Engineer: The target is MgrA, a helix-turn-helix transcriptional regulator from Planctomycetia: MTFEDSIPMRLRRAYLAIHRVAQAHFASFDVTADQFVLLSLLAEEDGVTQSQLGDRMASDGNTVTAMLKLLEQRDYIRRKRCKIDGRARRVHLTASGRRLSTKLSRSTETLRSSIENAVSPSDRKHFHASLDSIIDVVTPKDNEK

The starting design is a 69-residue minibinder: LTYVERKLARLRAFDRRLGEMKAQGASFEALMEAEREFFVALSEFEDARTEELKATGEEPEETEEEALQ

Predicted complex (target, then binder):
């Protein structure tokens, strides 16, 4: 097996191929692929903290903060401080942000369905488990308790 | 045709094209392009209606999706 055929290289090529197509697609709507992911996560669960959003996006805090600033300037999200803890901010999708998220999601139906159908239904469960195993192997475990 | 009516006519044309390509089993690239064009046209129609509302103050009787039907 060559380095090019290794699992890390196959994952890299698959992700980057999808990301490039998505990025080119969303450029017509003046958003990035990562901004679409962020808006989609908020559409599933509104009012999460920036830290929770970063974890779900697998993105660092500085990158998430920059995206939120840009999206807030365009009135797609709004940040509210928690009254109990003035340092925690929760992120909410605006009505405009929700309309955009829905439209963007619908505009990716062919891309999404093509990716899902590339893995046969009988293989899908094992494919997901294999991806999770790879993530678990490289993710530090909590050492306490 | 008014500007809004021209945008709606283009949106309807792209909707028909997308439906035809799906029915033919067009290639992934062709479907992606047709799908993108439809939603860009939808955005342009929505923007045109918004600008018309600012100019007239008249709310549309139907949604963008209803106008497609």
């Amino acid at each position: 097996m060559t380095f090019e055929d290794s699992i890390p290289m196959r994952l890299r090529r698959a992700y980057l191929a999808i990301h490039r197509v998505a990025q080119a697609h969303f450029a017509s709507f003046d958003v990035t692929a990562d901004q679409f992911v962020l808006l989609s996560l908020l559409a599933e669960e509104d009012g999460v903290t920036q830290s929770q959003l970063g974890d779900r996006m697998a993105s660092d805090g500085n990158t998430v903060t920059a995206m939120l600033k840009l999206l807030e300037q365009r009135d797609y999200i709004r940040r509210k401080r928690c009254k109990i803890d003035g340092r925690a901010r929760r992120v909410h999708l605006t009505a405009s942000g929700r309309r955009l998220s829905t439209k963007l999601s619908r505009s990716t139906e062919t891309l999404r369905s093509s990716i899902e159908n590339a893995v046969s239904p009988s293989d899908r469960k094992h494919f997901h488990a294999s991806l999770d195993s790879i993530i678990d192997v490289v993710t530090p475990k909590d050492n306490e308790k | 045709l008014t500007y809004v009516e021209r945008k709606l006519a283009r949106l309807r044309a792209f909707d028909r094209r997308l439906g035809e390509m799906k029915a033919q089993g067009a290639s992934f690239e062709a479907l992606m392009e047709a799908e993108r064009e439809f939603f860009v046209a939808l955005s342009e129609f929505e923007d045109a209606r918004t600008e018309e509302l600012k100019a007239t103050g008249e709310e549309p009787e139907e949604t963008e999706e209803e106008a497609l039907q």

Where do they meet?

Analyst: The binder's second helix lies across a mostly helical target surface. Target Phe29, Thr110 and Leu111 offer nonpolar contact, His25, Ser28 and Ser107 are polar, and Lys103, Arg106 and Glu109 carry charge. All structures and binding effects here are computed predictions, not measurements. Each mutant alters the binder and is compared with the parent sequence, meaning the best design so far.

Engineer: Take Arg36Lys, Val40Ala and Glu65Gln. Arg36 rests against target His25 and hydrogen-bonds to Ser28, Val40 touches target Phe29, and Glu65 forms a salt bridge with target Arg106.

Analyst: This mutant is predicted to be severely damaging, with no reliable binding arrangement. Lysine has fewer hydrogen-bonding options than arginine, alanine is smaller than valine, and glutamine lacks glutamate's charge. Any of these could matter.

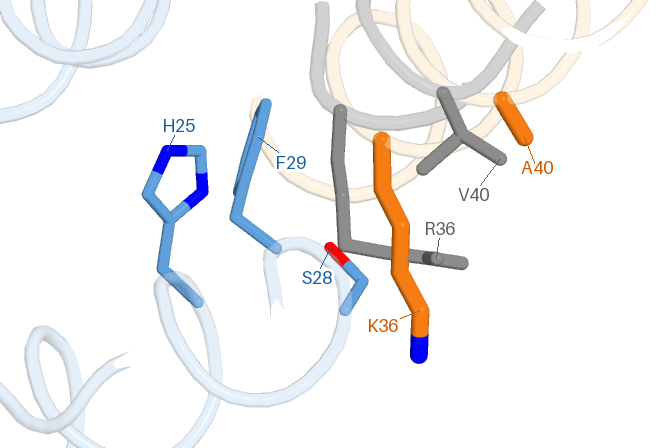
Arg36Lys and Val40Ala near target His25, Ser28 and Phe29, with old side chains gray, new ones orange and target residues blue. Throughout, dashed lines are the polar contacts of just the one model drawn; the text follows the consensus of the predictions, so the two can differ.

Engineer: What about Phe28Val, Arg36Leu and Ser43Glu? Phe28 sits against target Thr110, Leu111 and Ser114, Arg36 meets His25 and Ser28, and Ser43 hydrogen-bonds to target Lys103.

Analyst: The set is predicted to be highly damaging, and the binder's position becomes uncertain. Glutamate could in principle pair with Lys103, but losing the aromatic ring and arginine's hydrogen bonding may outweigh that.

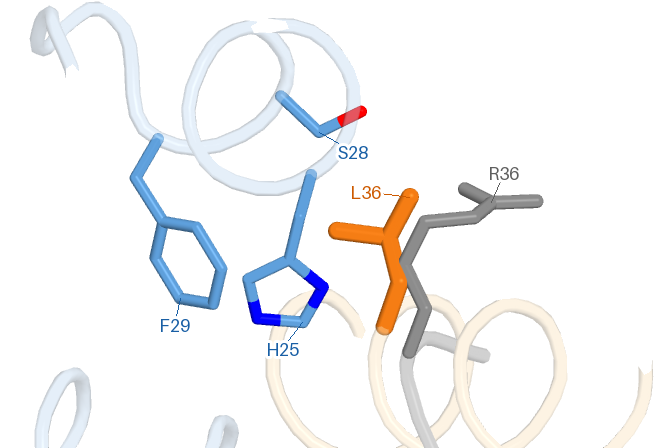
Arg36Leu beside target His25, Ser28 and Phe29.

Engineer: And Phe28Ser, Glu35Asp and Phe39Leu? Phe28 covers the target's Leu111 patch. Glu35 touches target Ser107 and hydrogen-bonds to Thr110's side chain and backbone, close to the like-charged Glu109. Phe39 contacts target Phe29, Arg106 and Ser107.

Analyst: They are predicted to be very damaging, leaving no dependable complex. All three side chains shrink, so reduced packing and a carboxylate that falls short of Thr110 are both plausible causes.

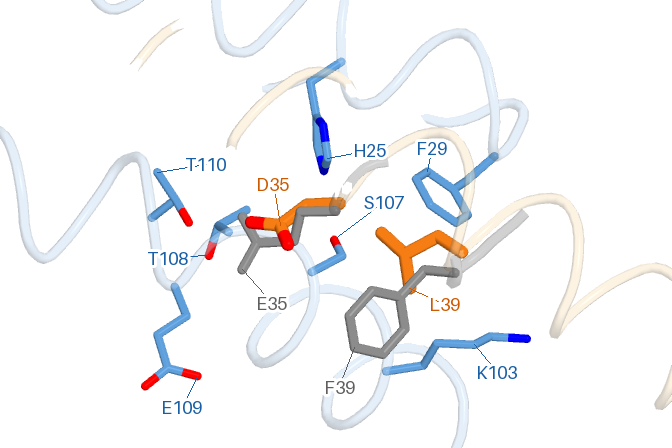
Glu35Asp and Phe39Leu, overlaid on the parent's pose, near target Phe29, Ser107 and Thr110.

Engineer: How do Leu31Ile, Met32Glu and Glu35Gln fare? All three original residues touch target Thr110, and Met32 also reaches Leu111.

Analyst: The combination is predicted to be strongly damaging, and no placement is convincing. Putting a charge against nonpolar Leu111 is probably costly, though the other mutations may contribute.

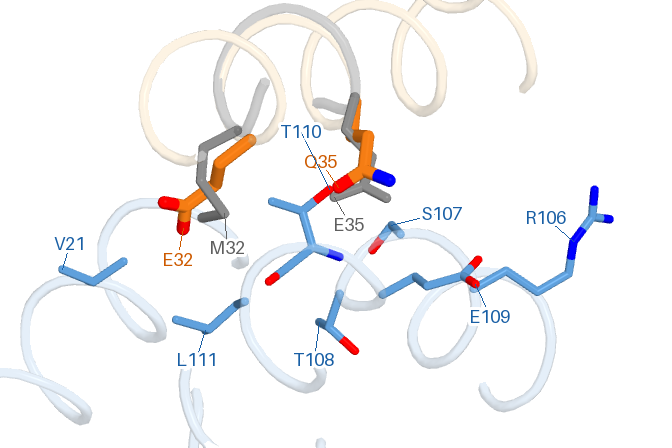
Glu35Gln and Met32Glu, overlaid on the parent's pose, near target Ser107, Thr110 and Leu111.

Engineer: Consider Met32Gln, Glu35Leu and Leu42Ile. Met32 lies against target Thr110 and Leu111, Glu35 hydrogen-bonds to Thr110, and Leu42 just grazes target Lys103.

Analyst: This mutant is predicted to be severely damaging, without a trustworthy bound structure. It puts a polar group at a greasy contact and a greasy group at a hydrogen-bonding one, which may mismatch both.

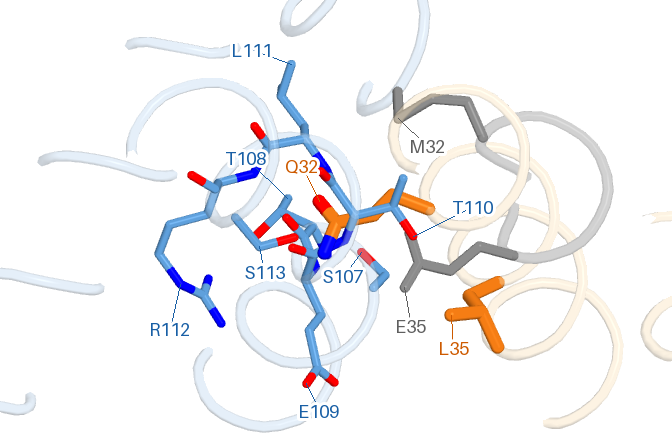
Glu35Leu and Met32Gln, overlaid on the parent's pose, along target Ser107 through Ser113.

Engineer: What does Glu46Arg do alone? Glu46 forms a salt bridge with target Lys103.

Analyst: It is predicted to be highly damaging, and the binder no longer docks convincingly. Reversing the charge likely turns attraction to Lys103 into repulsion.

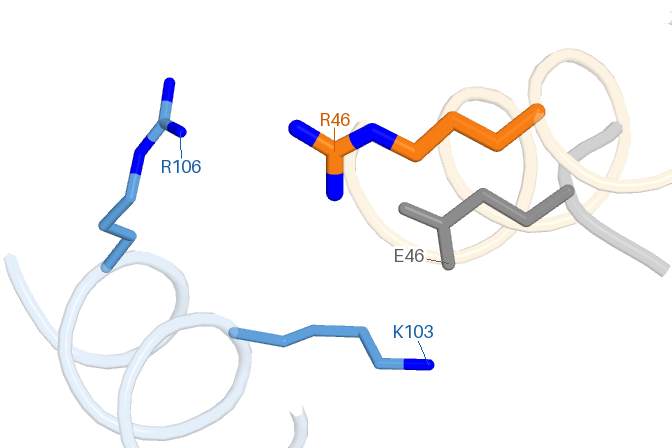
Glu46Arg with target Lys103 and Arg106.

Engineer: What does Met32Phe do alone? Met32 contacts target Thr110 and Leu111.

Analyst: It is predicted to be advantageous, and this mutant becomes the parent sequence. Phe32 keeps both contacts and adds target Val21 and His25. In this setting the ring seems to cover the largely nonpolar patch more fully.

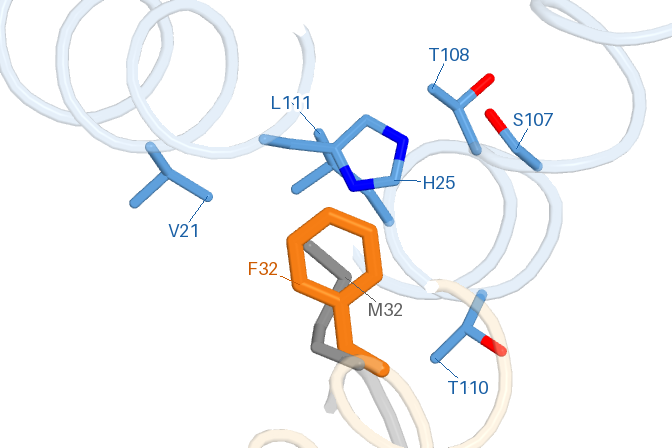
Met32Phe among target Val21, His25, Thr110 and Leu111.

Engineer: Now Phe28Thr, Phe32His and Ser43Ile. Both phenylalanines touch target Thr110 and Leu111, while Ser43 hydrogen-bonds to target Lys103.

Analyst: Together they are predicted to be very damaging, with no clear binding mode. Threonine and histidine offer less hydrophobic surface, and isoleucine has no hydroxyl for Lys103, so both ends of the interface may suffer.

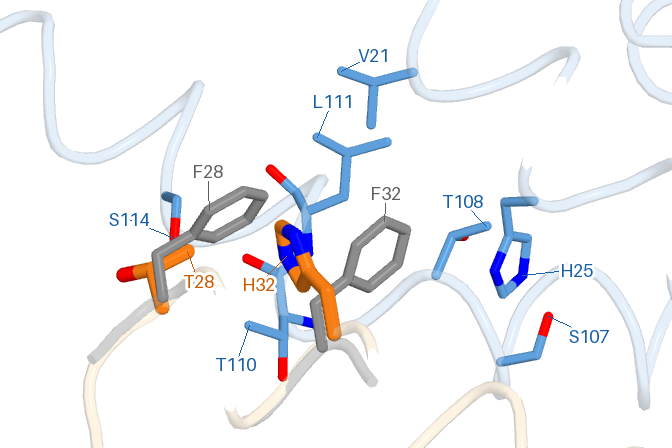
Phe32His and Phe28Thr, overlaid on the parent's pose, near target Val21, Thr110 and Leu111.

Engineer: And Glu46Lys, at the residue that pairs with target Lys103?

Analyst: That is predicted to be strongly damaging, and the complex is poorly defined. As with arginine, a positive charge probably conflicts with this basic part of the target, which also includes Arg99.

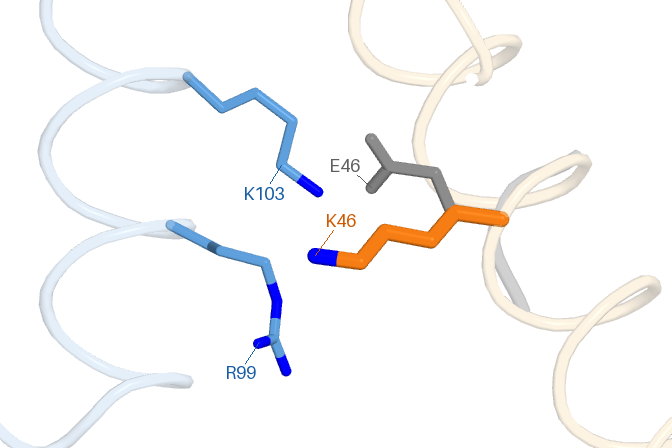
Glu46Lys, overlaid on the parent's pose, with target Arg99 and Lys103.

Engineer: What about Phe28Met, Glu35Lys and Val40Phe? Phe28 rests on the target's Leu111 patch, Glu35 hydrogen-bonds to Thr110, and Val40 touches Phe29.

Analyst: The trio is predicted to be severely damaging, giving no credible docking. Lysine might complement target Glu109, but it cannot accept hydrogen bonds as glutamate does. The lost ring at 28 or added bulk at 40 could also be responsible.

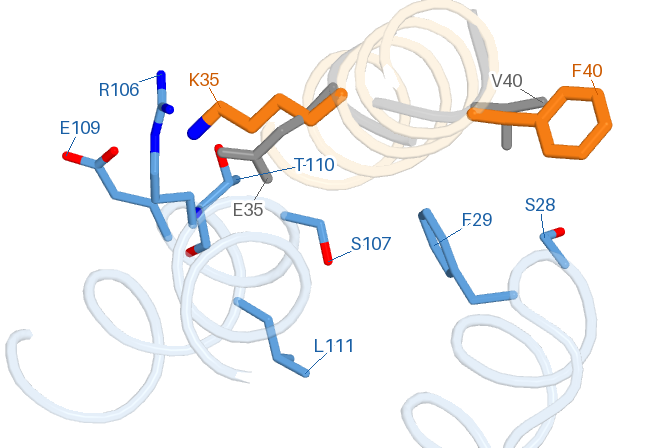
Glu35Lys and Val40Phe, overlaid on the parent's pose, near target Phe29, Glu109 and Thr110.

Engineer: How about Leu31Met? Leu31 leans on target Thr110.

Analyst: It is predicted to be tolerated, with essentially no change, so the parent sequence keeps leucine. Met31 only brushes Thr110, suggesting that this contact contributes little.

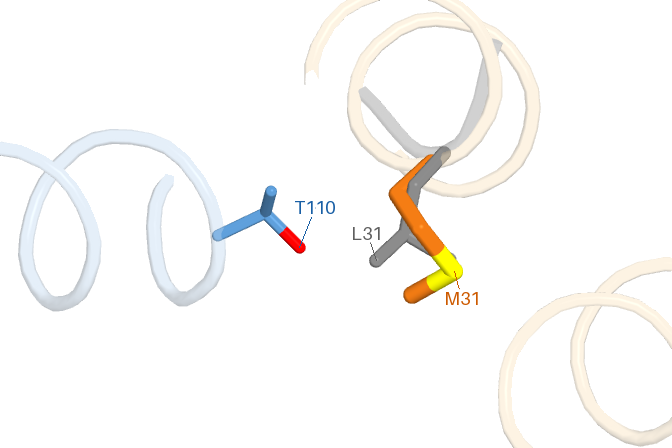
Leu31Met beside target Thr110.

Engineer: Take Arg36Met, Val40Leu and Glu46Lys. The original residues meet target His25 and Ser28, Phe29, and Lys103, respectively.

Analyst: This mutant is predicted to be highly damaging, with no settled position on the target. Glu46Lys has that effect alone, so we learn little about the other two.

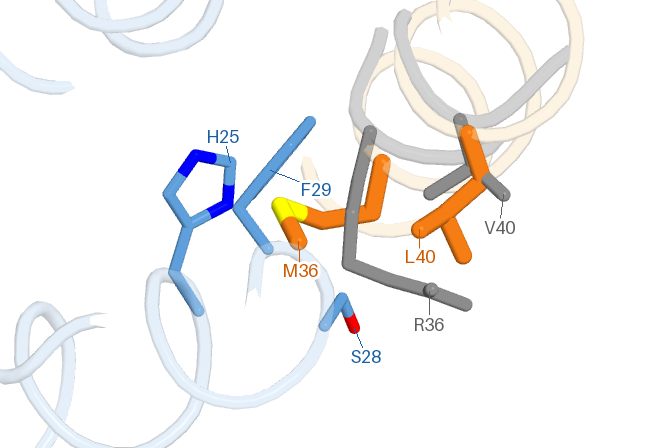
Arg36Met and Val40Leu, overlaid on the parent's pose, near target His25, Ser28 and Phe29.

Engineer: And Arg36Ala by itself? Arg36 lies against target His25 and Ser28, hydrogen-bonding to the serine.

Analyst: It is predicted to be very damaging, and no reliable complex emerges. This isolates position 36: its long side chain and polar tip apparently provide an anchor that a methyl group cannot.

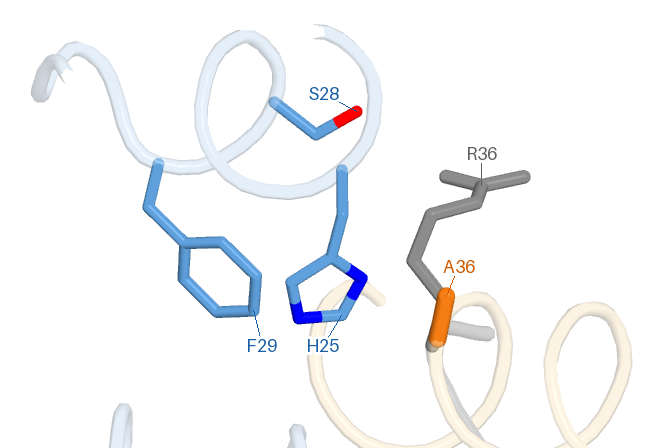
Arg36Ala beside target His25, Ser28 and Phe29.

Engineer: Consider Ala13Leu, Phe32Leu and Val40Arg. Ala13, in the first helix, has no steady target contact. Phe32 touches target Val21, His25, Thr110 and Leu111, and Val40 touches Phe29.

Analyst: They are predicted to be strongly damaging, leaving the binder's placement in doubt. Leucine may fit the patch poorly, or arginine may be unwelcome beside Phe29. An effect of Leu13 on the binder's fold is also possible.

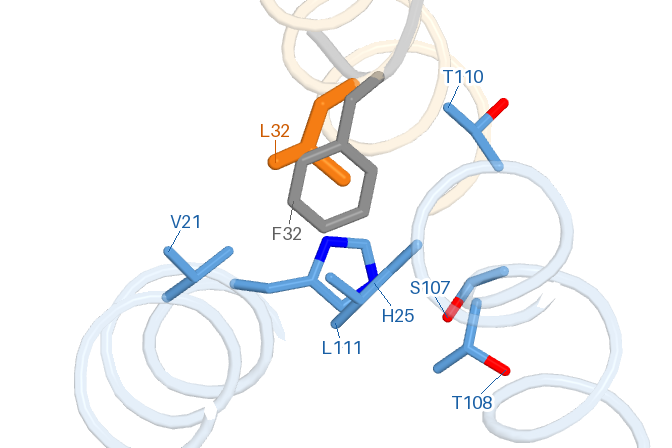
Phe32Leu among target Val21, His25, Thr110 and Leu111.

Engineer: What about Glu37Val, Ser43Thr and Thr63Ser? Ser43 hydrogen-bonds to target Lys103, while Glu37 and the loop residue Thr63 make no lasting target contact.

Analyst: The set is predicted to be advantageous, and all three enter the parent sequence. Thr43 keeps the hydrogen bond, Val37 and Ser63 still have no steady partner, and binder Leu31 and Phe32 lose their packing against target Thr110. The contacts don't explain the gain, and no single mutation can be credited.

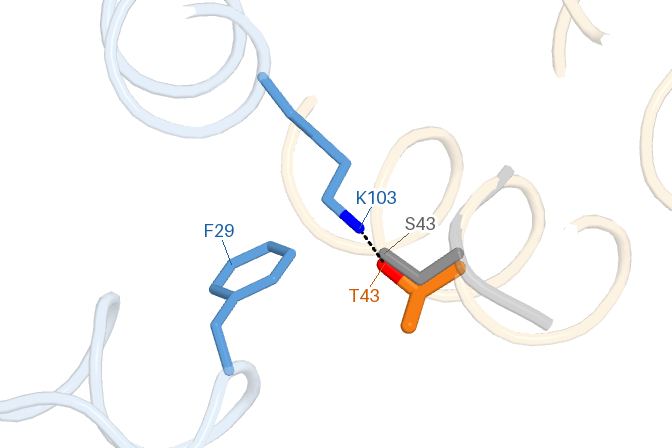
Ser43Thr with target Phe29 and Lys103.

Engineer: Now Thr2Ser, Leu42Asn and Glu46Asp. Thr2 has no regular target contact, Leu42 now rests against target Lys103, and Glu46 forms its salt bridge with that lysine.

Analyst: This mutant is predicted to be severely damaging. Yet Asp46 retains the salt bridge, Ser2 stays uninvolved, and binder Leu31 regains its packing with target Thr110. Asn42 only skims Lys103, which seems too small a loss to explain the result.

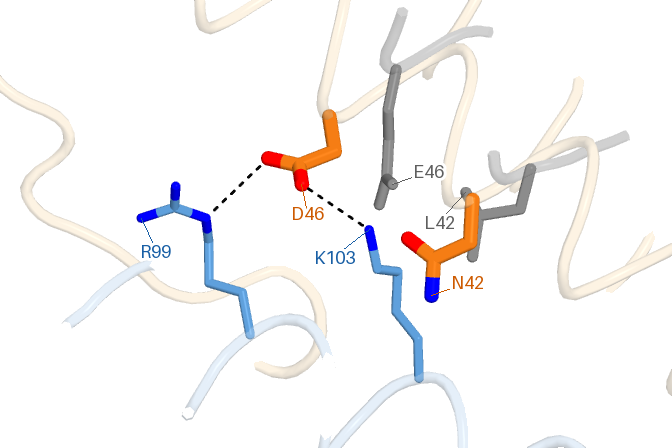
Glu46Asp and Leu42Asn near target Arg99 and Lys103.

Engineer: How do Phe28Tyr, Phe32Trp and Phe39Leu fare? Phe28 touches target Thr110, Leu111 and Ser114; Phe32 touches Val21, His25 and Leu111; and Phe39 touches Phe29, Lys103, Arg106 and Ser107.

Analyst: Together they are predicted to be highly damaging, with no believable bound arrangement. The larger aromatics may crowd the Leu111 patch, while leucine may underfill the space by Phe29.

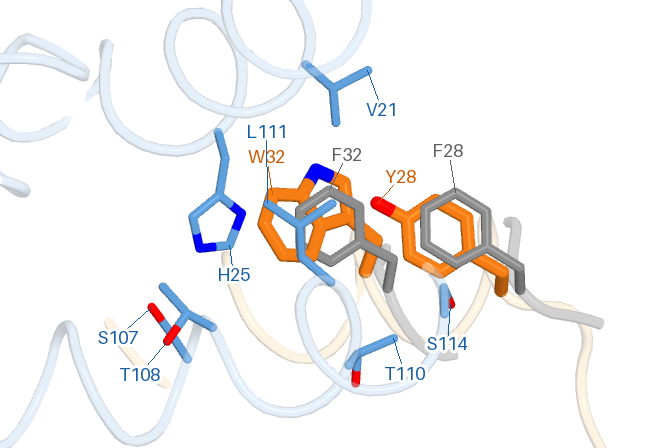
Phe32Trp and Phe28Tyr near target Val21, His25, Leu111 and Ser114.

Engineer: And Leu31Phe? In the current parent sequence, Leu31 makes only glancing contact with target Thr110.

Analyst: It is predicted to be damaging, by a clear but more moderate margin. Phe31 does press against Thr110, so added contact is not automatically a gain. The ring may be awkward there, but the contacts don't show why.

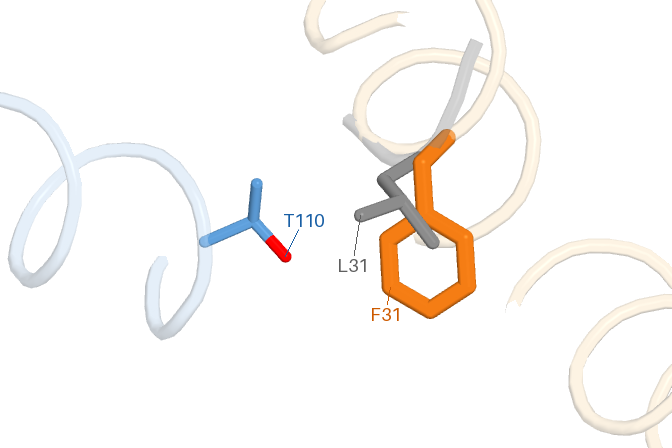
Leu31Phe beside target Thr110.

Engineer: Take Phe32Met, Leu42Asn and Glu46Asp. Phe32 touches target Val21, His25 and Leu111, Leu42 lies against target Lys103, and Glu46 pairs with that lysine.

Analyst: This mutant is predicted to be advantageous and becomes the parent sequence. The binder shifts. Met32 contacts target His25, Thr110 and Leu111, Asn42 rests against Lys103, and Asp46 forms salt bridges with both Arg99 and Lys103.

Elsewhere, binder Asp15 and Lys22 pair with target Arg106 and Glu109, respectively, and binder Phe28 reaches Val21. Binder Arg36 loses its hydrogen bond to Ser28, Phe39 leaves Arg106, and Val40 leaves Phe29.

The new charge pairs plausibly outweigh those losses. Since Asn42 and Asp46 are predicted to be damaging alongside Ser2 and Phe32, their value seems to depend on context, perhaps on flexible methionine allowing the shift.

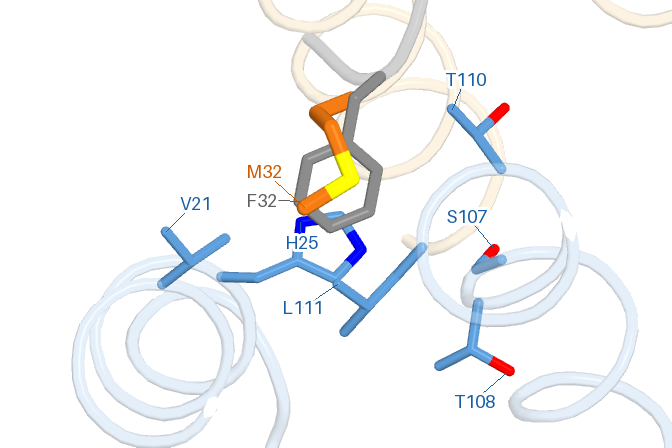
Phe32Met among target Val21, His25, Thr110 and Leu111.

Engineer: Which design is best overall?

Analyst: That last mutant, which is predicted to be strongly advantageous over the start and has a confidently modelled interface. It carries Glu37Val, Leu42Asn, Ser43Thr, Glu46Asp and Thr63Ser, with position 32 back at methionine.

Its sequence is: LTYVERKLARLRAFDRRLGEMKAQGASFEALMEAERVFFVANTEFDDARTEELKATGEEPEESEEEALQ

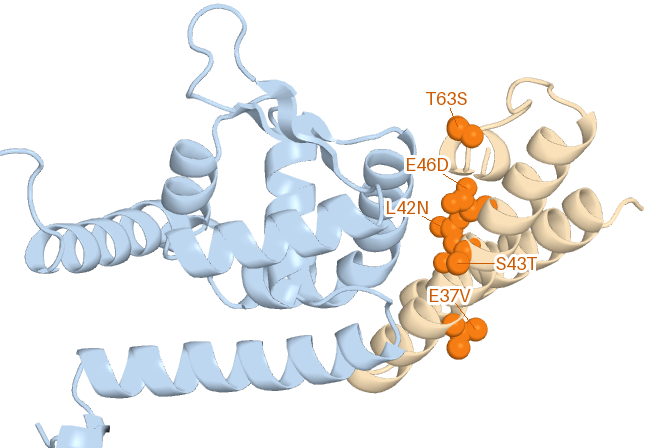
The final complex, with the target pale blue, the binder pale orange and side chains that differ from the start as orange spheres.

Engineer: So what does this target want from a binder?

Analyst: The predictions favor a helix with hydrophobic anchors and well-placed polar groups. Binder Phe28 and Met32 cover the target's patch around Thr110 and Leu111, with phenylalanine also suiting position 32 in the earlier pose. Binder Phe39 sits among target Phe29, Leu100, Lys103, Leu104 and Ser107. Binder Glu35 hydrogen-bonds to target Thr110, and Arg36 now does so to His25 while touching Ser28 and Phe29.

They also favor an acidic residue at binder position 46, facing target Arg99 and Lys103, supported in the final pose by binder Asp15 and Lys22 opposite target Arg106 and Glu109.

The clearest things to avoid are a positive charge at 46, trimming Arg36 to alanine, and phenylalanine at 31, where leucine or methionine serves. The predictions also lean against polar residues at 32 and against replacing Phe28, Glu35 or Phe39, though that evidence comes only from combined mutations.